# Designing a minibinder for a nuclear transport factor 2 family protein

The site on this Rhodobacterales nuclear transport factor 2 family protein poses a mixed chemical problem. Its strands expose hydrophobic side chains among charged and polar groups, so a binder has to cover the former without stranding the latter. The starting design is a helical minibinder of 64 residues. All structures and binding outcomes here are computed, not measured.

Target: MTIKSTIFAAAVAAVALSQVAGATSRQEEAVHQAHERYLAAINANDTDAFLATVTDDIVFIAPNSPVMVGKTQVGPWVRGYFDAVETSWQKTSVEFVVSGDWAFERYTYQAVDTPRAGGAASVDTGNGINIYRVGQDGVWRVARDVWATDGGPVVTLEGGTCMGVAAPC

Starting binder: MSEEIKRMLEAIVRIFLKQMRREGVKDDEALRKIYEIMKVIGLTEEQIEYGIRKFYEFVKESKQ

The two are predicted to dock like this:
């Protein structure tokens, strides 16, 4: 009797702890999946896939570029970028917090941009913040991406990456 | 305001102050630019005030 009661109580406690951990993990996993979809779209160099992973009111603040607000400004910029270079981004999450309908991620990155027209690839490293928001459809999307480069001015391409002071964007 | 949000605000300010100094932007102009960044991001007035306080703290640290 005592052994069965102990086992039952332990099983109940384990289920309760698993349910709490599962709920927290599911919310955090949903935001992580939003990050993975966003990064995968960038690494596919696919503007339409990229635009599906961001909110309508997306804000981009990229090095050496004007602030871009909304898909009408971000879309053409990203399309021009993917048309000029094959880009490969690696991001490392340094801090990741989910808070209600918002989440943020502080990250470091490496971007390797290879000109489609030929010429030397360039490498950029830096850090930034992603801010995520869950939509009314229950899907988490990137609402803000703001980043800064570790490097100095980088001029790598005509119509390519707008890194450094020599390449207006 | 939670400690997590404070850390995010500090990170935003540190990231952009560092970048602007690398670009040769003077600190008074950097403050204006970082203020506009915080507004465009959509931070609340309280959050922007915290970011401004951190900007001045970081500038003071770098002069000592």
């Amino acid at each position: 009797m005592t052994i069965k009661s102990t086992i039952f109580a332990a099983a109940v406690a384990a289920v309760a702890l698993s349910q709490v951990a599962g709920a927290t993990s599911r919310q955090e996993e949903a935001v992580h999946q939003a990050h993975e979809r966003y990064l995968a779209a960038i690494n596919a160099n696919d503007t339409d896939a990229f635009l599906a992973t961001v909110t309508d009111d997306i804000v981009f603040i990229a090095p050496n570029s004007p602030v871009m607000v909304g898909k009408t400004q971000v879309g053409p910029w990203v399309r021009g970028y993917f048309d000029a270079v094959e880009t490969s981004w690696q991001k490392t999450s340094v801090e990741f917090v989910v808070s209600g309908d918002w989440a943020f991620e502080r990250y470091t990155y490496q971007a390797v941009d290879t000109p489609r027209a030929g010429g030397a690839a360039s490498v950029d490293t830096g850090n930034g913040i992603n801010i995520y928001r869950v939509g009314q459809d229950g899907v988490w999307r990137v609402a803000r991406d703001v980043w800064a480069t570790d490097g100095g001015p980088v001029v790598t391409l005509e119509g390519g990456t707008c890194m450094g002071v020599a390449a207006p964007c | 305001m939670s400690e997590e949000i404070k850390r995010m605000l500090e990170a935003i300010v540190r990231i952009f102050l560092k970048q602007m100094r690398r670009e040769g932007v003077k600190d008074d102009e950097a403050l204006r630019k970082i203020y506009e960044i915080m507004k465009v991001i959509g931070l609340t007035e309280e959050q922007i005030e915290y970011g401004i306080r951190k900007f001045y703290e970081f500038v003071k640290e770098s002069k000592q």

Each trial mutates the binder and is compared with the current lead, initially the starting design.

## Glu4 to Lys and Ile41 to Leu

Binder Glu4 rests on target Val97, while Ile41 packs on target Val146 and hydrogen-bonds through its backbone to target Arg144. If both mutations are made, the binder is predicted to bind worse. Those contacts survive and Leu41 adds target Ile61, but the pose shifts. Lost contacts along the first helix may explain the decline.

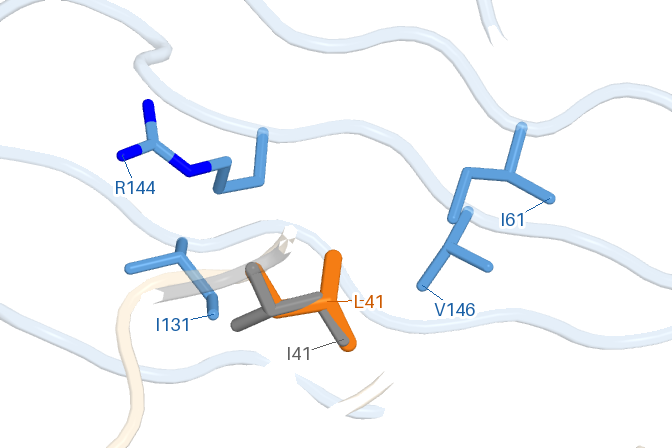
Ile41 to Leu beside target Ile61, Arg144 and Val146, with the old side chain gray, the new one orange and target residues blue. In every panel, a dashed line is a polar contact in that particular model; some don't hold up in repeat predictions, and the text doesn't count them.

## Ala11 to Glu and Ile41 to Leu

Ala11 only grazes target Arg106 and Ile129, and Ile41 sits on target Val146. Looking at this pair, the predicted verdict is strongly unfavorable. Glu11 reaches target Arg106, while binder Arg7 and Arg22 lose packing on target Glu95 and Asp150. These changes do not clearly explain so large a drop.

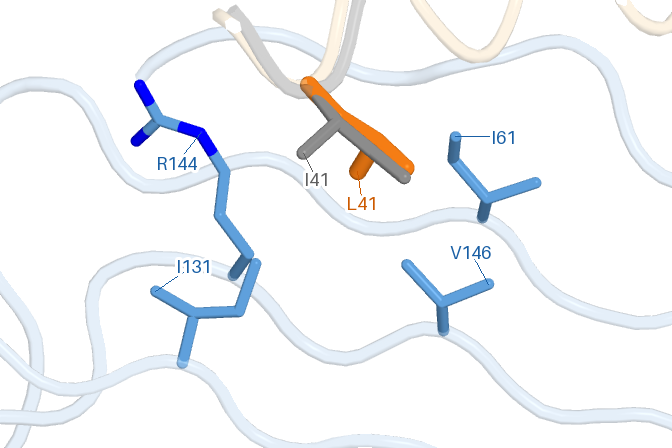
Ile41 to Leu near target Ile61, Ile131, Arg144 and Val146.

## Ile15 to Tyr and Val40 to Tyr

Ile15 lies on target Asn127, Gly128 and Ile129, and Val40 on target Val59 and Val67. Put simply, the two tyrosines are predicted to make the binder stick far less tightly. The model cannot place it reliably, perhaps because one or both rings are too bulky.

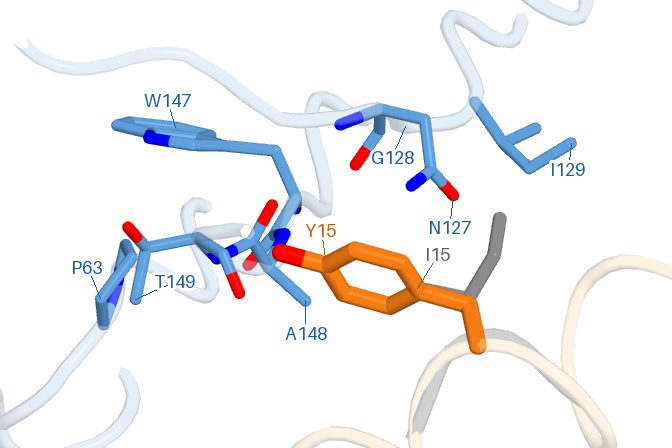
Ile15 to Tyr, overlaid on the earlier pose, near target Asn127, Gly128 and Ile129.

## Arg7 to Glu and Glu23 to Asp

Arg7 forms a salt bridge with target Glu95, and Glu23 brushes target Asn64. By the model's reckoning, this variant binds far more weakly than the current lead. Its pose is uncertain. Glu7 would face another acid, making repulsion a plausible cause.

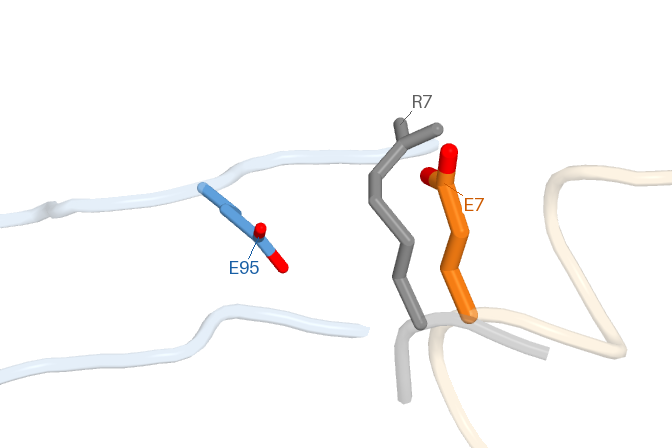
Arg7 to Glu beside target Glu95.

## Gln19 to Trp and Ile41 to Leu

Gln19 packs on target Ala148 and hydrogen-bonds to the backbone of target Thr149, while Ile41 meets target Val146 and Arg144. When introduced together, these mutations impair predicted binding. Trp19 keeps the hydrogen bond and both new residues add packing, so the contacts leave the loss unexplained.

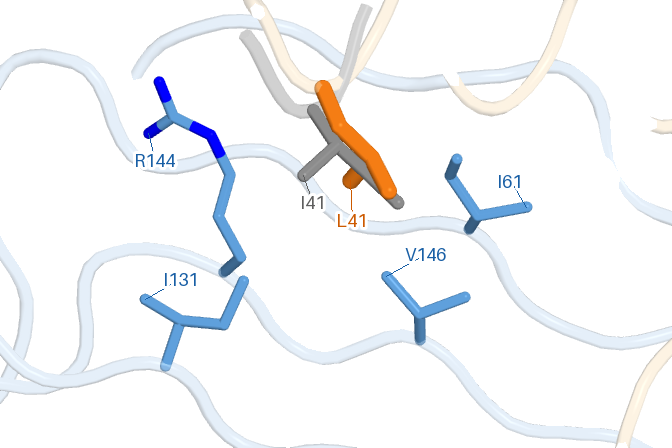
Ile41 to Leu among target Ile61, Arg144 and Val146.

## Ile15 to Ser and Arg22 to Ser

Ile15 covers the target strand around Gly128, and Arg22 hydrogen-bonds to the backbone of target Asp150. If both become serine, predicted binding is far worse. No dependable pose emerges. Serine is probably too short to replace the packing or the polar reach.

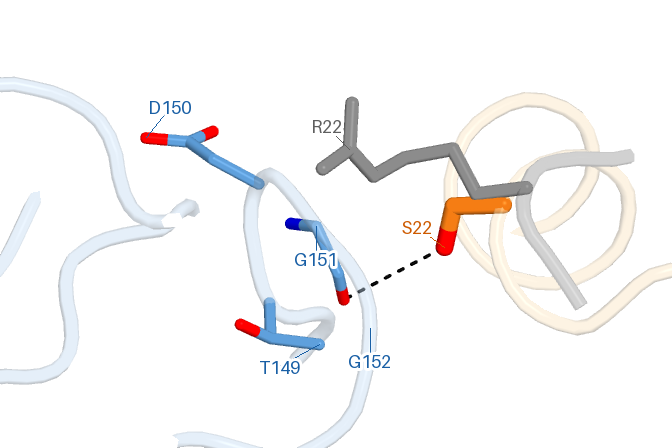
Arg22 to Ser near target Thr149, Asp150 and Gly151.

## Ala11 to Glu and Arg22 to Gln

Ala11 lies at the edge of target Arg106 and Ile129, and Arg22 leans on target Asp150. Here the computed verdict is strongly favorable, and the variant becomes the current lead. Glu11 packs on target Arg106 and Ile129 and hydrogen-bonds to target Asn127, while Gln22 bonds to the backbone of target Thr149. This polar network may explain the gain, though Glu11 fared badly alongside Leu41, so its value seems to depend on context.

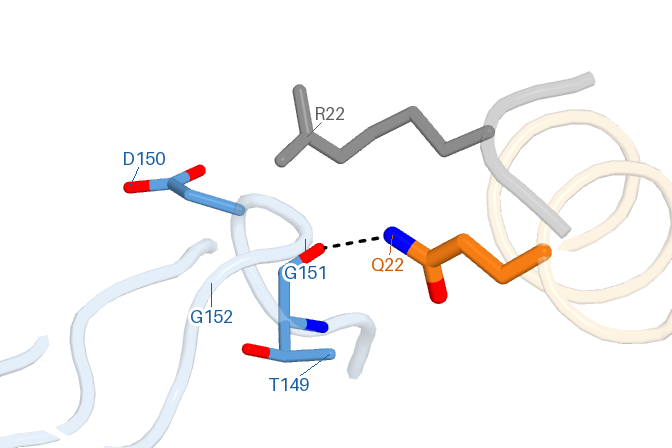
Arg22 to Gln near target Thr149 and Asp150.

## Arg7 to Asn and Lys18 to Asn

Arg7 pairs with target Glu95, while Lys18 pairs with target Asp150 and hydrogen-bonds to target Asn127. In short, the two asparagines are expected to loosen binding greatly. The binder has no reliable placement, plausibly because short, neutral side chains cannot make either salt bridge.

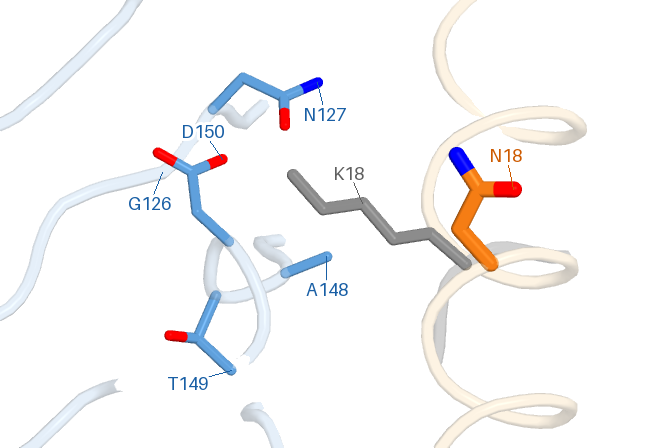
Lys18 to Asn, overlaid on the earlier pose, near target Asn127, Ala148 and Asp150.

## Ile12 to Gly and Phe16 to Met

Ile12 packs on target Ile129, and Phe16 on target Ile61 and Val146. The model rates this variant far weaker than the current lead. Its position on the target is unresolved. Glycine removes a hydrophobic side chain and may destabilize the helix, though Met16 could also contribute.

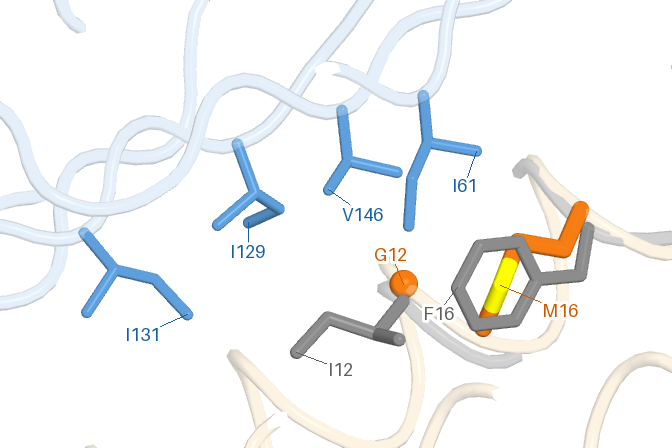
Phe16 to Met and Ile12 to Gly, overlaid on the earlier pose, near target Ile61, Ile129 and Val146.

## Lys18 to Arg and Ile41 to Val

Lys18 links target Asn127, Ala148 and Asp150, while Ile41 contacts target Ile61 and Arg144. Together, these mutations severely impair predicted binding. No trustworthy pose remains. Although both changes are conservative, arginine may fit the polar cluster poorly, or valine may leave a gap.

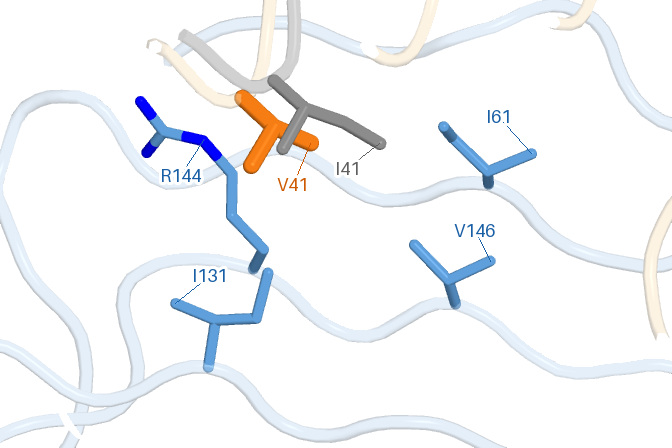
Ile41 to Val near target Ile61, Arg144 and Val146.

## Glu4 to Lys and Phe16 to Ile

Glu4 touches target Val97, and Phe16 spans target Ile61 and Val146. With both mutations, the binder is predicted to bind better, and it becomes the current lead. Lys4 stays on target Val97, while Ile16 scarcely reaches target Val146. Binder Met8, Gln19 and Ile37 gain packing, suggesting that the smaller residue lets the helices settle. Lys4 may also suit nearby target Glu95, though it featured in an earlier decline.

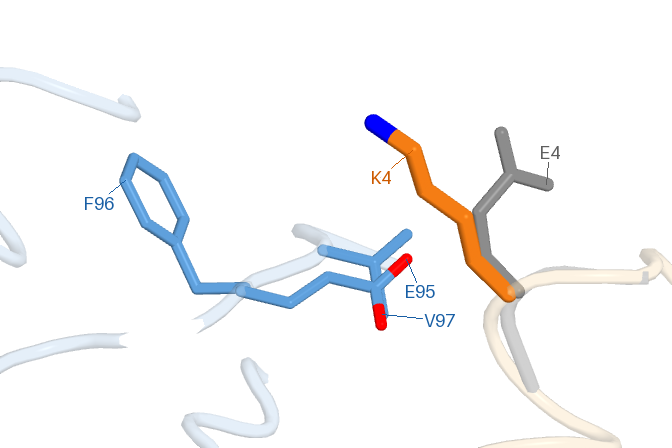
Glu4 to Lys beside target Glu95, Phe96 and Val97.

## Gln19 to Val and Leu43 to Met

Gln19 now hydrogen-bonds to the target backbone at Ile61 and Trp147, and loop residue Leu43 skims target Phe104. For this pair, the modelled verdict is strongly unfavorable. Val19 keeps only target Ala148, Met43 finds no lasting contact, and binder Ile15 and Lys18 lose target Asn127. Removing glutamine's amide probably frees a polar anchor.

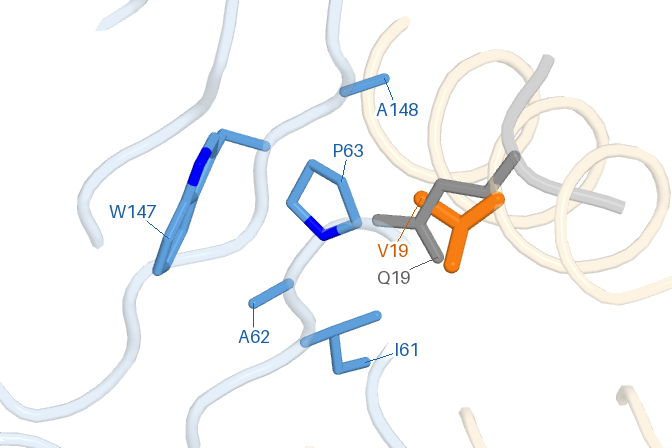
Gln19 to Val near target Ile61, Pro63, Trp147 and Ala148.

## Arg7 to Gln and Ile16 to Val

Arg7 holds its salt bridge to target Glu95, and Ile16 lightly touches target Val146. Put simply, these mutations are predicted to make the binder stick less tightly. Val16 remains marginal and Gln7 hardly reaches target Glu95. The missing charge pair is a likely cause, consistent with the other replacements of Arg7.

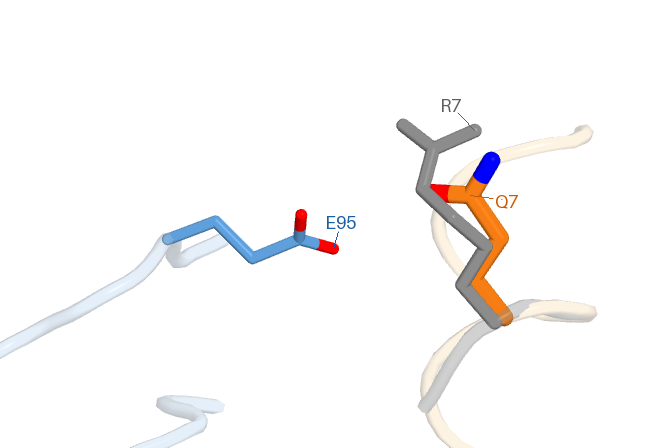
Arg7 to Gln beside target Glu95.

## Ile5 to Leu and Ile41 to Leu

Ile5 packs on target Val97 and Phe104, and Ile41 on target Ile61. By the model's reckoning, this variant binds about as well as the current lead, which is retained. Leu5 keeps only target Phe104, and Leu41 preserves the backbone bond to target Arg144. Packing gains and losses elsewhere appear to cancel.

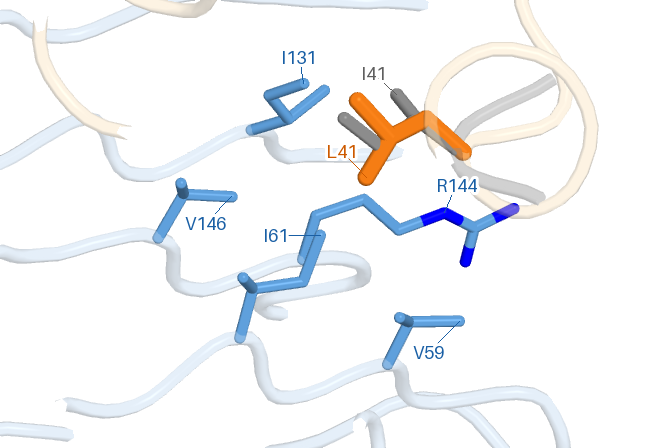
Ile41 to Leu near target Val59, Ile61, Arg144 and Val146.

## Ile15 to Leu and Ile41 to Glu

Ile15 bridges the target strands carrying Ile129 and Trp147, and Ile41 rests on target Ile61. When introduced, these mutations sharply weaken predicted binding. The pose moves, and although Leu15 keeps the same partners, Glu41 loses target Ile61 and Arg144. A carboxylate probably suits this hydrophobic spot poorly.

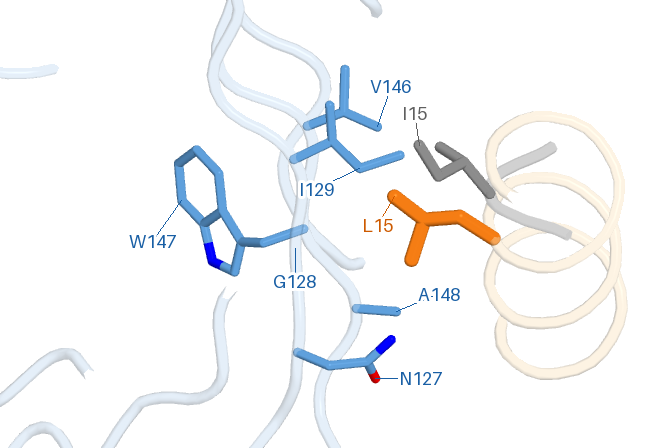
Ile15 to Leu, with the old binder overlaid on the new pose, near target Asn127, Ile129, Val146 and Trp147.

## Ile16 to Leu and Ile37 to Glu

Ile16 just reaches target Val146, and Ile37 packs on target Ile61 and Val67. If both mutations are made, predicted binding improves, and the variant becomes the current lead. Leu16 packs on target Ile61, Glu37 keeps both partners, presumably through its methylenes, and binder Ile41 regains target Val146. Fuller hydrophobic coverage may be responsible, but neither mutation is tested alone.

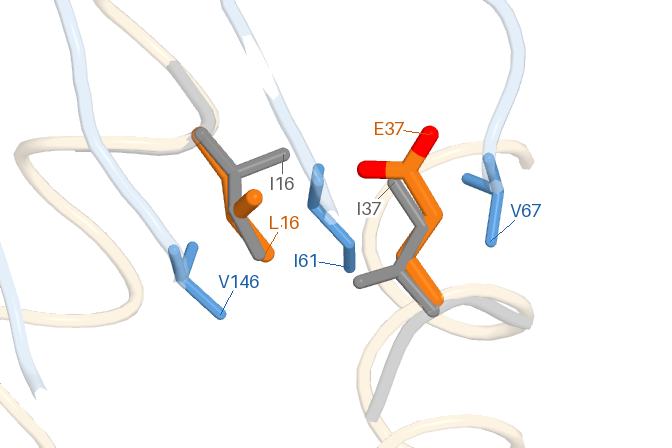
Ile37 to Glu and Ile16 to Leu near target Ile61, Val67 and Val146.

## Ile12 to Leu and Ile41 to Leu

Ile12 sits on target Ile129, and Ile41 on target Ile61, Arg144 and Val146. Looking at these swaps, the predicted verdict is roughly neutral, so the current lead stays. Leu12 moves onto target Val146 and Leu41 adds target Val59, apparently trading one packing arrangement for a comparable one.

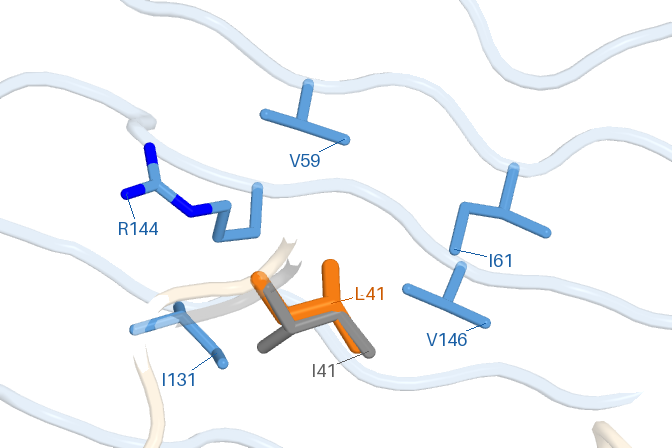
Ile41 to Leu among target Val59, Ile61, Arg144 and Val146.

## The final design and what the target favors

The best design carries Glu4 to Lys, Ala11 to Glu, Phe16 to Leu, Arg22 to Gln and Ile37 to Glu. It has a confidently modelled interface and is predicted to bind far better than the start.

Final binder: MSEKIKRMLEEIVRILLKQMRQEGVKDDEALRKIYEEMKVIGLTEEQIEYGIRKFYEFVKESKQ

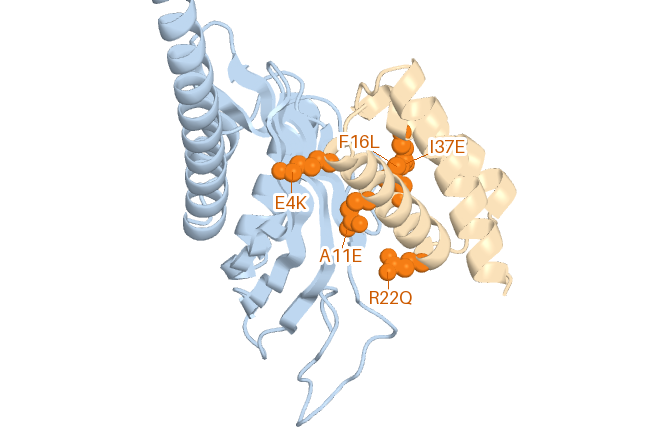
The final complex, with the target pale blue, the binder pale orange and side chains that differ from the start as orange spheres.

Because mutations come in pairs, preferences at single positions are inferences. The predictions favor a medium-sized aliphatic core, with binder Met8 over target Phe104, Ile15 across the strands bearing target Ile129 and Trp147, and Leu16 and Ile41 on target Ile61. Binder positions 5, 12 and 41 can accept leucine, although Leu41 never features in an improvement.

Around that core, the predictions favor matched polar groups: binder Arg7 and Lys18 opposite target Glu95 and Asp150, Glu11 opposite target Arg106 and Asn127, and Gln19 and Gln22 bonding to the target backbone. They argue against losing those positive charges, replacing Gln19, crowding the core with tyrosine, hollowing it with glycine or serine, or putting an acid at binder position 41.